Designing a minibinder against a HicA family toxin

A lone phenylalanine sits among arginines and histidines on the strands of this target, a type II toxin-antitoxin system HicA family toxin from Microbacteriaceae. The binder is a 93-residue minibinder. All structures here are computed, and so is every effect on binding; nothing is measured.

Target sequence: MKAREVITKITSQGGELIRQRGSHRFFRIEVNGVVAHTTVSGKDRDDIPAGLLSKIDRDLAPALGKGWTKK

Starting binder: SDEDRAIAKAMLSYLKIAKAAHEASANPGIEEFDGFLVPGTNYEVDLLADTVGNKTYFFAFAYDGDDLLMQGSIRASDLDDEDAQEKFIRDVF

Folding the sequences together gives this model.
């Protein structure tokens, strides 16, 4: 899964880019009063390693539901 | 590793400074703070907070140039708690 694809899933659901340094982007999302944060590391065309993707999924799961990266 | 632990301790020390600044300002939402270097290195530490209702969460990021070395988060109320400090150090990248 490309970094751009994960970022698009975050932003399409109202997530906001708070800060970026190099290829490291820090996002905040608020859904129904639940706030969560994650860092997406990688250039737009990079495949996100499975371990990082799993962490990103867990980080935003309180707001987006577990497995949101796979839907 | 000893280096990773030293970086994490530096991040934690800087977060305590950020907490004091936040208490003086009491800003809601996202707040960014001045950055620092990890002692004896060129590694930059970036700090920010997010205040949601009556809860404030702190985030620290250690960079070597544009490379993210590690990151961690801790609730403001936990910064003086020794067990929470050890968890922060253990849980960073």
């Amino acid at each position: 899964m490309k970094a751009r694809e994960v970022i698009t899933k975050i932003t399409s659901q109202g997530g906001e880019l708070i800060r970026q340094r190099g290829s490291h982007r820090f996002f905040r999302i608020e859904v129904n009063g639940v706030v969560a944060h994650t860092t997406v590391s990688g250039k737009d065309r990079d495949d996100i390693p499975a371990g990082l993707l799993s962490k990103i999924d867990r980080d935003l799961a309180p707001a987006l539901g577990k497995g949101w990266t796979k839907k | 590793s000893d280096e990773d632990r030293a970086i994490a301790k530096a991040m934690l020390s800087y977060l305590k400074i950020a907490k004091a600044a936040h208490e003086a300002s009491a800003n809601p939402g996202i707040e960014e703070f001045d950055g620092f270097l990890v002692p004896g290195t060129n590694y930059e530490v970036d700090l920010l907070a997010d205040t949601v209702g009556n809860k404030t969460y702190f985030f620290a990021f250690a960079y070597d140039g544009d490379d993210l070395l590690m990151q961690g988060s801790i609730r403001a109320s936990d910064l003086d708690d020794e067990d929470a400090q050890e968890k922060f150090i253990r849980d960073v990248f």

Each mutant is built on the baseline, the best design so far. Edited residues belong to the binder, and the residues they contact belong to the target.

The first mutant is Leu48Ile + Tyr63Phe. Leu48, on strand 2, rests against Arg19 and Phe26, and Tyr63, on strand 3, against Arg21. With these edits, the binder may well bind more avidly in the model, and both carry forward. Ile48 keeps the same partners, Phe63 also reaches His24, and binder Asp34 pairs with Arg19. Better packing is plausible, but neither edit can be credited alone.

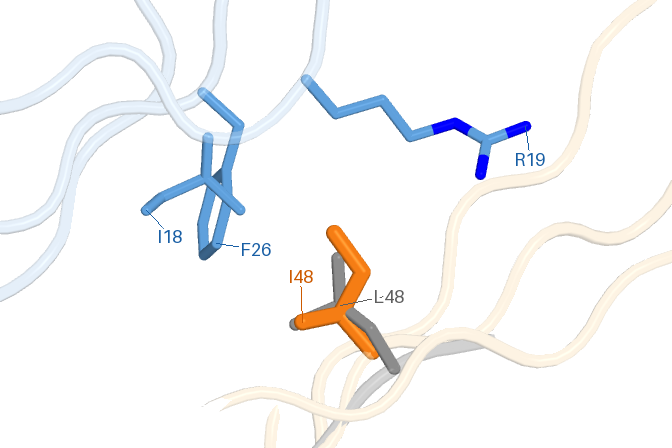
Leu48Ile beside target Ile18, Arg19 and Phe26, with the old side chain gray, the new one orange and target residues blue. In every panel, a dashed line is a polar contact in that particular model; the text goes by what most predictions agree on, which may be fewer bonds.

Glu32Arg + Asp50Glu changes two acids. Glu32, on strand 1, forms a salt bridge with Arg19, while Asp50, on strand 2, bridges to Arg28 and hydrogen-bonds to His37. The predicted effect on affinity is severely detrimental. Arg32 bonds only to the backbone of Ile18, and Glu50 keeps its polar links but stops packing on His37. Placing a positive charge near Arg19 probably hurts, though the longer acid may contribute.

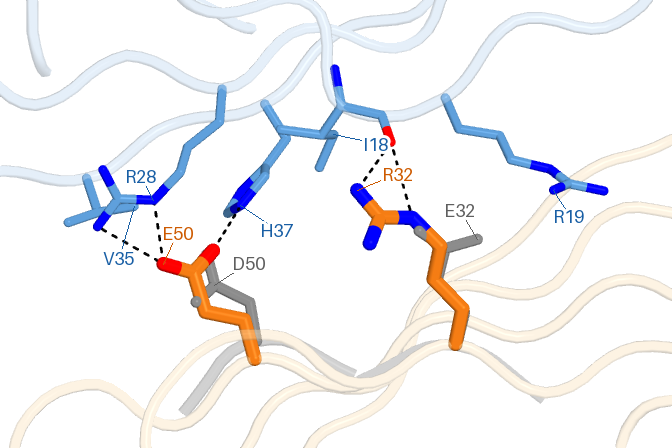
Glu32Arg + Asp50Glu with target Ile18, Arg19, Arg28 and His37.

In Asp66Glu + Asp67Ile, the loop residue Asp66 starts out paired with Arg21, touching Gly22 and backbone-bonded to His24; Asp67 only grazes His24. Once these edits are made, the modelled interaction is badly undermined. Glu66 retains just the His24 bond, Ile67 adds nothing, and binder Leu68 loses its backbone bond to His24. The turn into strand 4 may be disturbed.

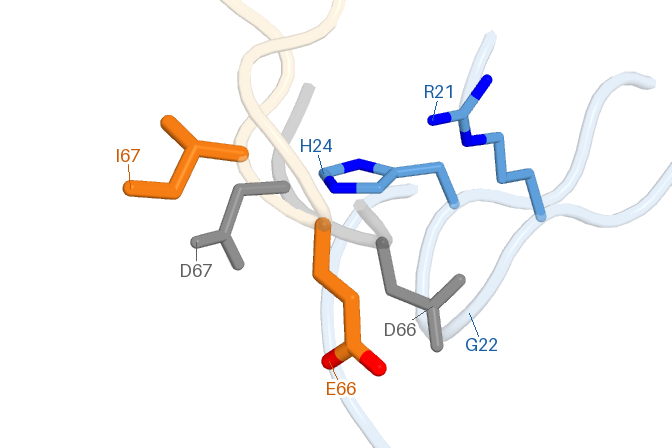
Asp66Glu + Asp67Ile with target Arg21, Gly22 and His24.

Asp66Ala trims the same loop residue, which lies against Arg21, Gly22 and His24. Carrying it, the predicted complex appears about as stable as the baseline, and the edit is not kept. Ala66 hardly reaches any of them, so losing the Arg21 salt bridge is unlikely to explain the previous result by itself.

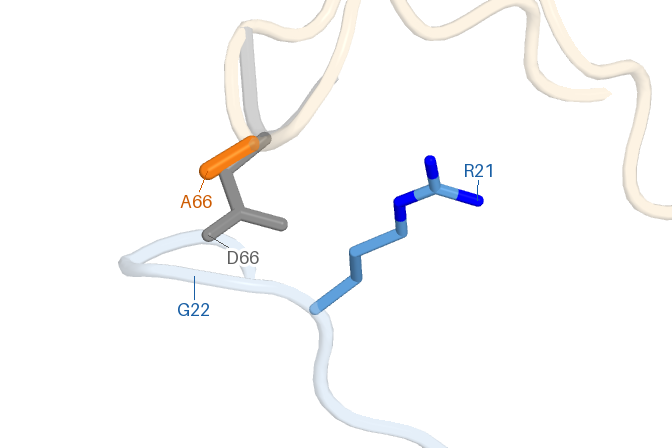
Asp66Ala with target Arg21 and Gly22.

Phe59Glu + Phe63Tyr alters strand 3, where Phe59 lies on Phe26 and His37, and Phe63 on Arg21 and His24. With this pair, the binder is expected to bind far less avidly. Glu59 loses His37, and Tyr63 loses His24. A carboxylate against Phe26 may give up water without finding a compensating charge.

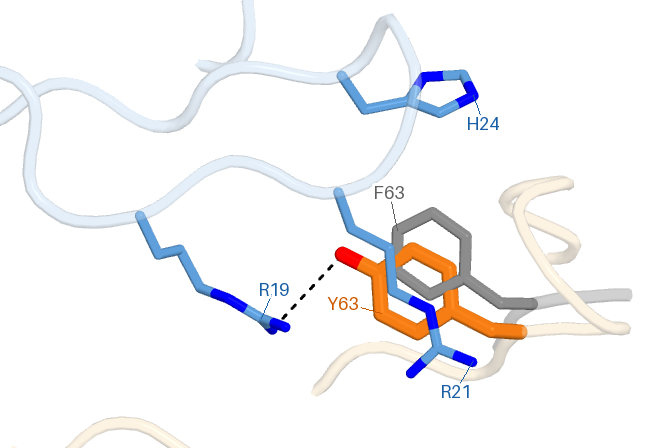
Phe63Tyr with target Arg19, Arg21 and His24.

Phe59Asn + Phe63Tyr replaces the same two rings, again starting from their contacts with Phe26, His37, Arg21 and His24. The computed effect on affinity is beneficial, and this mutant becomes the baseline. Asn59 holds both Phe26 and His37, Tyr63 adds a hydrogen bond to Arg19, and binder Tyr57 settles onto Val35 and His37. Only position 59 differs from the previous mutant, so a small neutral amide seems to suit this spot much better than glutamate.

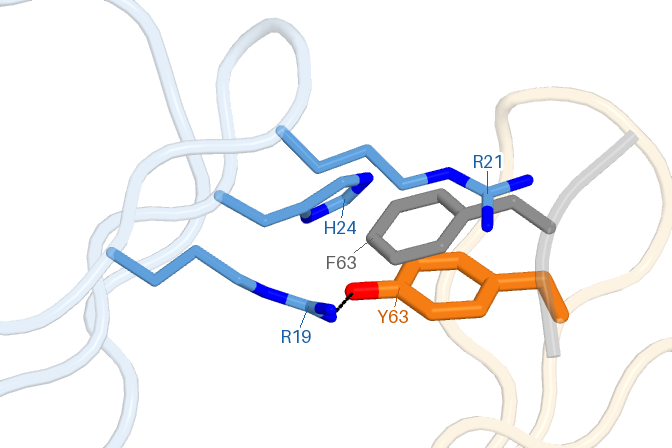
Phe63Tyr beside target Arg19, Arg21 and His24.

Val92Ala shortens a helix 2 residue that just brushes target Lys55. Once it is made, the predicted interaction is strengthened, and the edit joins the baseline. Ala92 is equally peripheral, and binder Gln71 and Phe93 actually lose some contacts, so the contacts do not explain the gain.

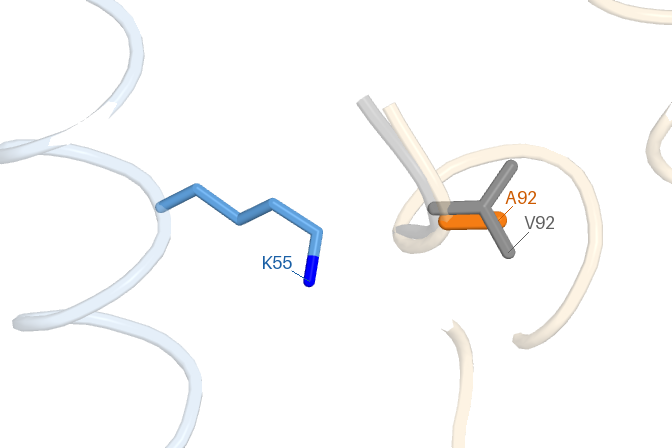
Val92Ala near target Lys55.

Ala21Glu falls on helix 1, at a position with no lasting target contact. The modelled complex carrying it appears as stable as the baseline, which stays. Glu21 finds no partner either, and is probably too remote to matter.

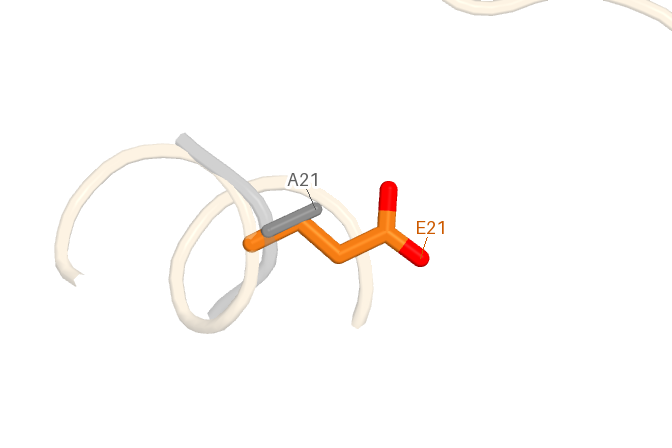
Ala21Glu, with no target residue close enough to draw.

Lys55Arg changes the binder's own Lys55, on strand 3, which has no steady partner. With it, the binder is predicted to bind much as before, and it is not adopted. Arg55 does bridge to Glu30 and bond to the backbone of Gly33, but such links at the rim may barely repay the water they displace.

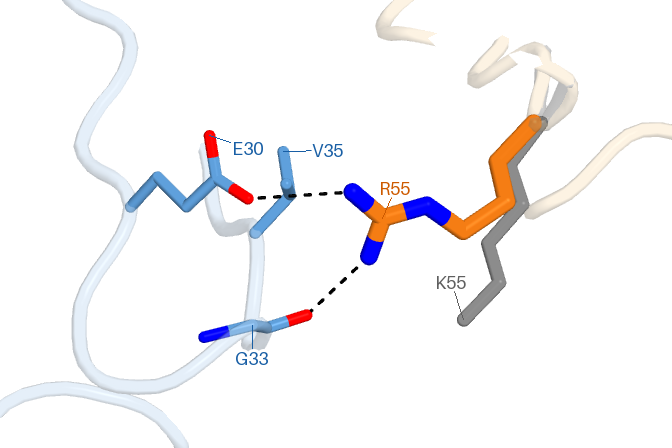
Binder Lys55Arg with target Glu30, Gly33 and Val35.

Asp46Trp + Asn59Gln enlarges two residues: Asp46, on strand 2, which pairs with Arg19 and Arg21, and Asn59, which contacts Phe26 and His37. The expected effect on affinity is strongly detrimental. Trp46 merely leans on Arg21, Gln59 keeps its partners, and the bonds from binder Tyr63 to Arg19 and Leu68 to His24 disappear. A bulky ring between the arginines is a likely cause, though not isolated.

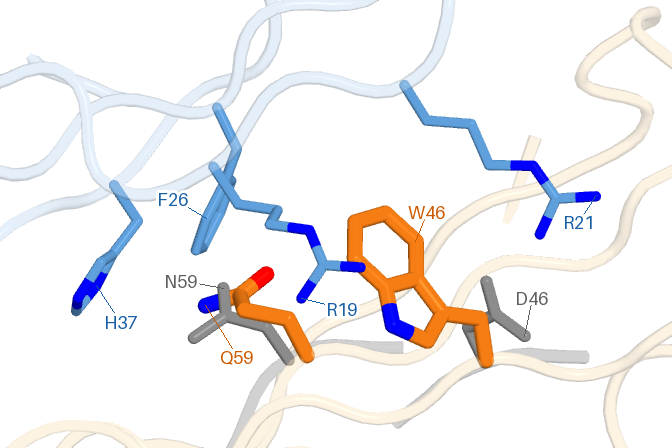
Asp46Trp + Asn59Gln with target Arg19, Arg21, Phe26 and His37.

Asn54Asp + Lys55Arg edits two binder neighbours, neither steadily touching the target. Once both are made, the computed interaction is preserved, and the baseline stands. Asp54 stays unengaged, and Arg55 again reaches Glu30 and Gly33 to no apparent advantage.

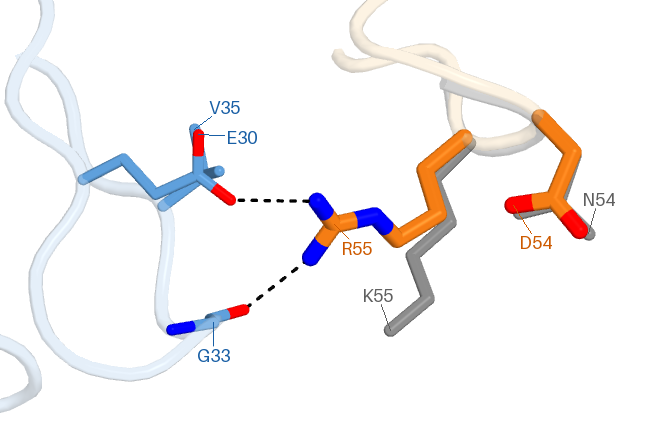
Asn54Asp + Lys55Arg with target Glu30, Gly33 and Val35.

Ala6Lys + Lys55Arg likewise starts from two residues without steady contacts, the first on helix 1. Carrying them, the complex appears as stable as the baseline in the prediction, and neither is retained. Lys6 meets nothing and Arg55 repeats its links, which suggests that this edge offers little.

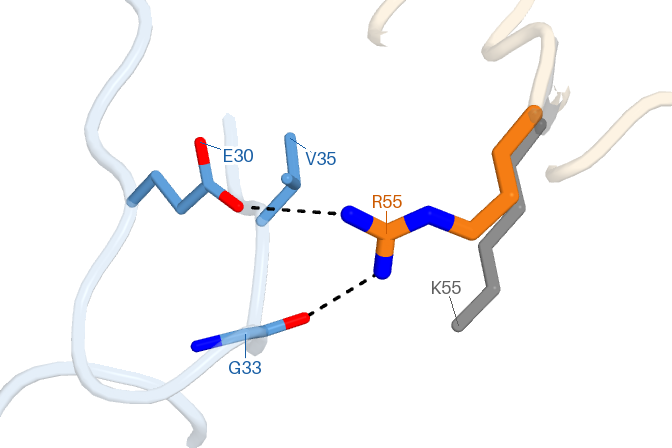
Binder Lys55Arg beside target Glu30, Gly33 and Val35.

Gln71Glu puts a charge on strand 4, where Gln71 packs against Phe26, bonds to the backbone and side chain of Thr39, and bonds through its own backbone to target Lys55. With this edit, the modelled binder may well bind far less avidly. Glu71 gains a salt bridge to Lys55 but loses Phe26 and the Thr39 backbone. An amide can donate a hydrogen bond to a backbone carbonyl and a carboxylate cannot, which probably matters more than the new charge pair.

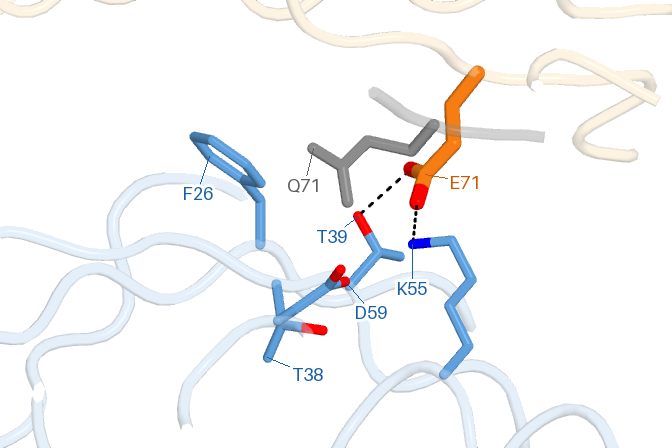
Gln71Glu with target Phe26, Thr39, Lys55 and Asp59.

Asp46Gln neutralises the acid that bridges Arg19 and Arg21. No real effect on affinity is expected, and Asp46 stays. Gln46 hydrogen-bonds to both arginines, so a polar partner appears to be enough here, even without charge.

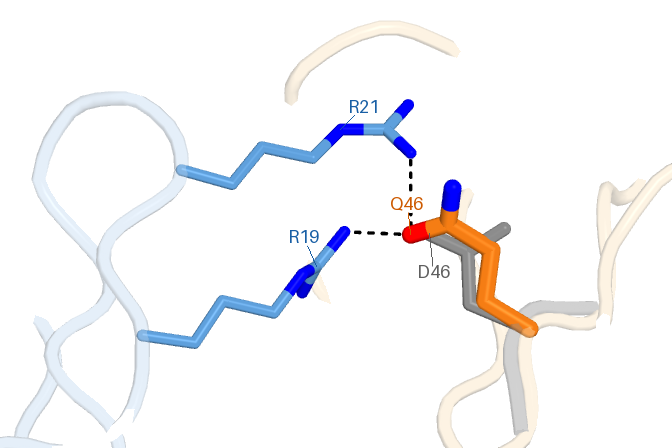
Asp46Gln with target Arg19 and Arg21.

Asp50Glu + Val52Leu lengthens two strand 2 residues, Asp50 facing Arg28 and His37, and Val52 resting on Arg28 and Val35. Once they are made, the predicted interaction is undermined. Both keep their partners, but Glu50 no longer packs on His37, binder Ile30 leaves Ile18, and Tyr63 loses its Arg19 bond. The added length may shift the sheet; both mutants containing Glu50 fare worse, although it is never tested alone.

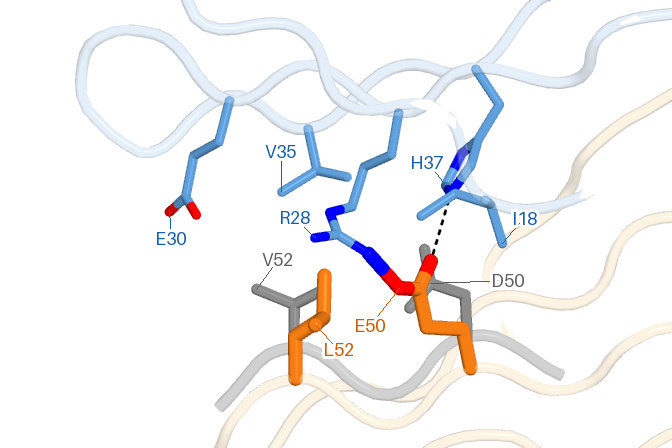
Asp50Glu + Val52Leu with target Ile18, Arg28, Val35 and His37.

Asp91Tyr replaces a helix 2 acid that holds Arg58 by a salt bridge and a backbone hydrogen bond. Carrying it, the computed complex appears less stable than the baseline. Tyr91 only packs against Arg58, seemingly a poor exchange for those polar links.

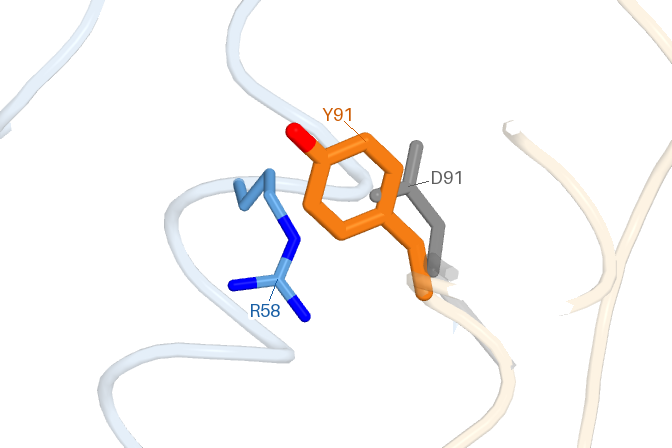
Asp91Tyr with target Arg58.

Tyr57His + Asp66Asn changes Tyr57, which covers Val35 and His37 from strand 3, and Asp66, now held only by its backbone bond to His24. With these edits, much less avid binding is predicted. His57 scarcely reaches His37, Asn66 trades His24 for Gly22, and binder Asn59 also loses His37. Since alanine was tolerated at 66 on an earlier baseline, the lost tyrosine packing is the likelier cause.

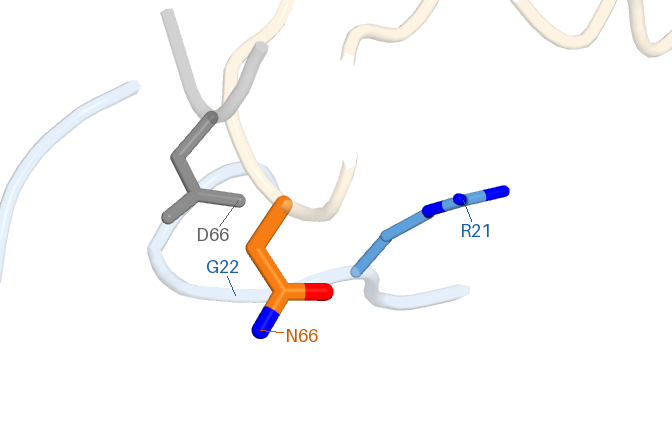
Asp66Asn with target Arg21 and Gly22.

In Leu68Val + Phe93Lys, Leu68 begins on strand 4 against His24 and Thr39, and the terminal Phe93 grazes target Lys55 and Arg58. The modelled effect on affinity is heavily detrimental. Val68 keeps His24 but falls short of Thr39, and binder Gln71 loses its Phe26 contact and Thr39 bonds. Leucine may support that network, though Lys93 also brings positive charge near a basic patch.

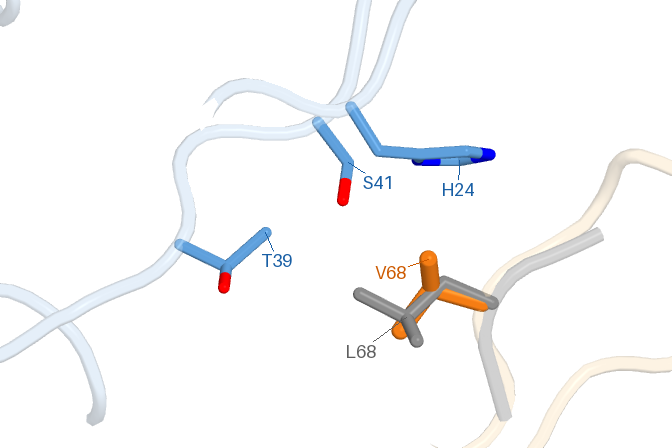
Leu68Val with target His24, Thr39 and Ser41.

Glu44Asp shortens the strand 2 acid paired with Arg21. Once it is made, the predicted interaction is preserved, and the baseline is unchanged. Asp44 keeps the salt bridge, perhaps because the flexible arginine can meet either length.

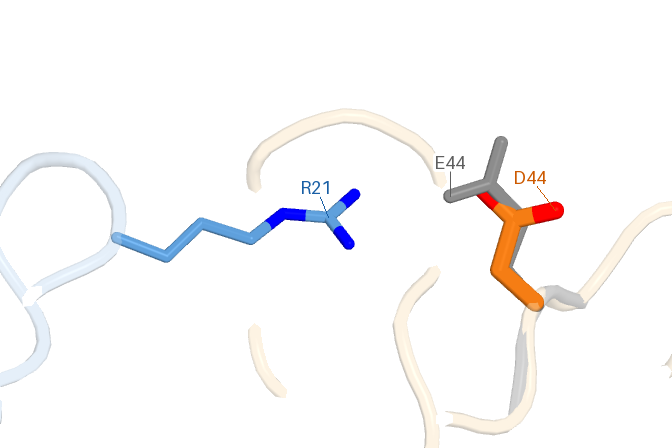
Glu44Asp with target Arg21.

The best design is the start plus Leu48Ile + Phe59Asn + Val92Ala, with position 63 back to tyrosine. It is predicted to bind far better than the start, through a confidently modelled interface.

Final binder: SDEDRAIAKAMLSYLKIAKAAHEASANPGIEEFDGFLVPGTNYEVDLIADTVGNKTYFNAFAYDGDDLLMQGSIRASDLDDEDAQEKFIRDAF

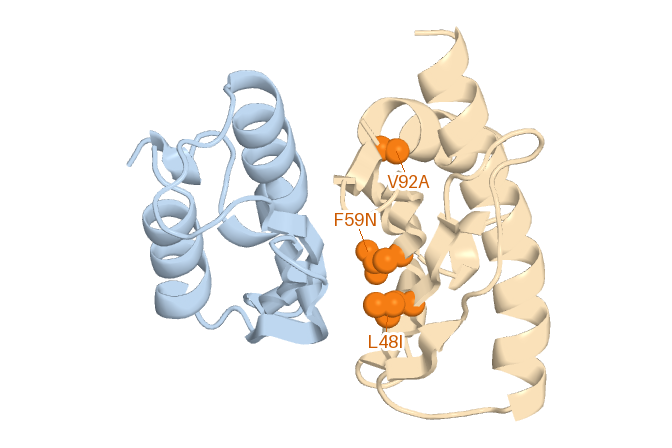
The final complex, with the target pale blue, the binder pale orange and side chains that differ from the start as orange spheres.

The predictions favor a binder sheet that covers target Phe26 with uncharged side chains: Ile48, Asn59, Phe61 and Gln71, the last also bonding to Thr39. Around these, they favor Tyr57 and Val52 over target Val35, Tyr63 against Arg21 and His24, and Leu68 against His24 and Thr39. The target's arginines are best met by acids: Glu32 for Arg19, either acid at 44 for Arg21, aspartate (or neutral glutamine) at 46 between them, Asp50 for Arg28 and Asp91 for Arg58. Alanine is preferred to valine at 92, while an extra salt bridge from binder position 55 brings no predicted gain. Avoid glutamate at 59 or 71 and tyrosine at 91. On the weaker evidence of paired edits, also avoid positive charge at 32 or 93, added bulk at 46, 50 or 52, smaller residues at 57 or 68, and changing 66 and 67 together.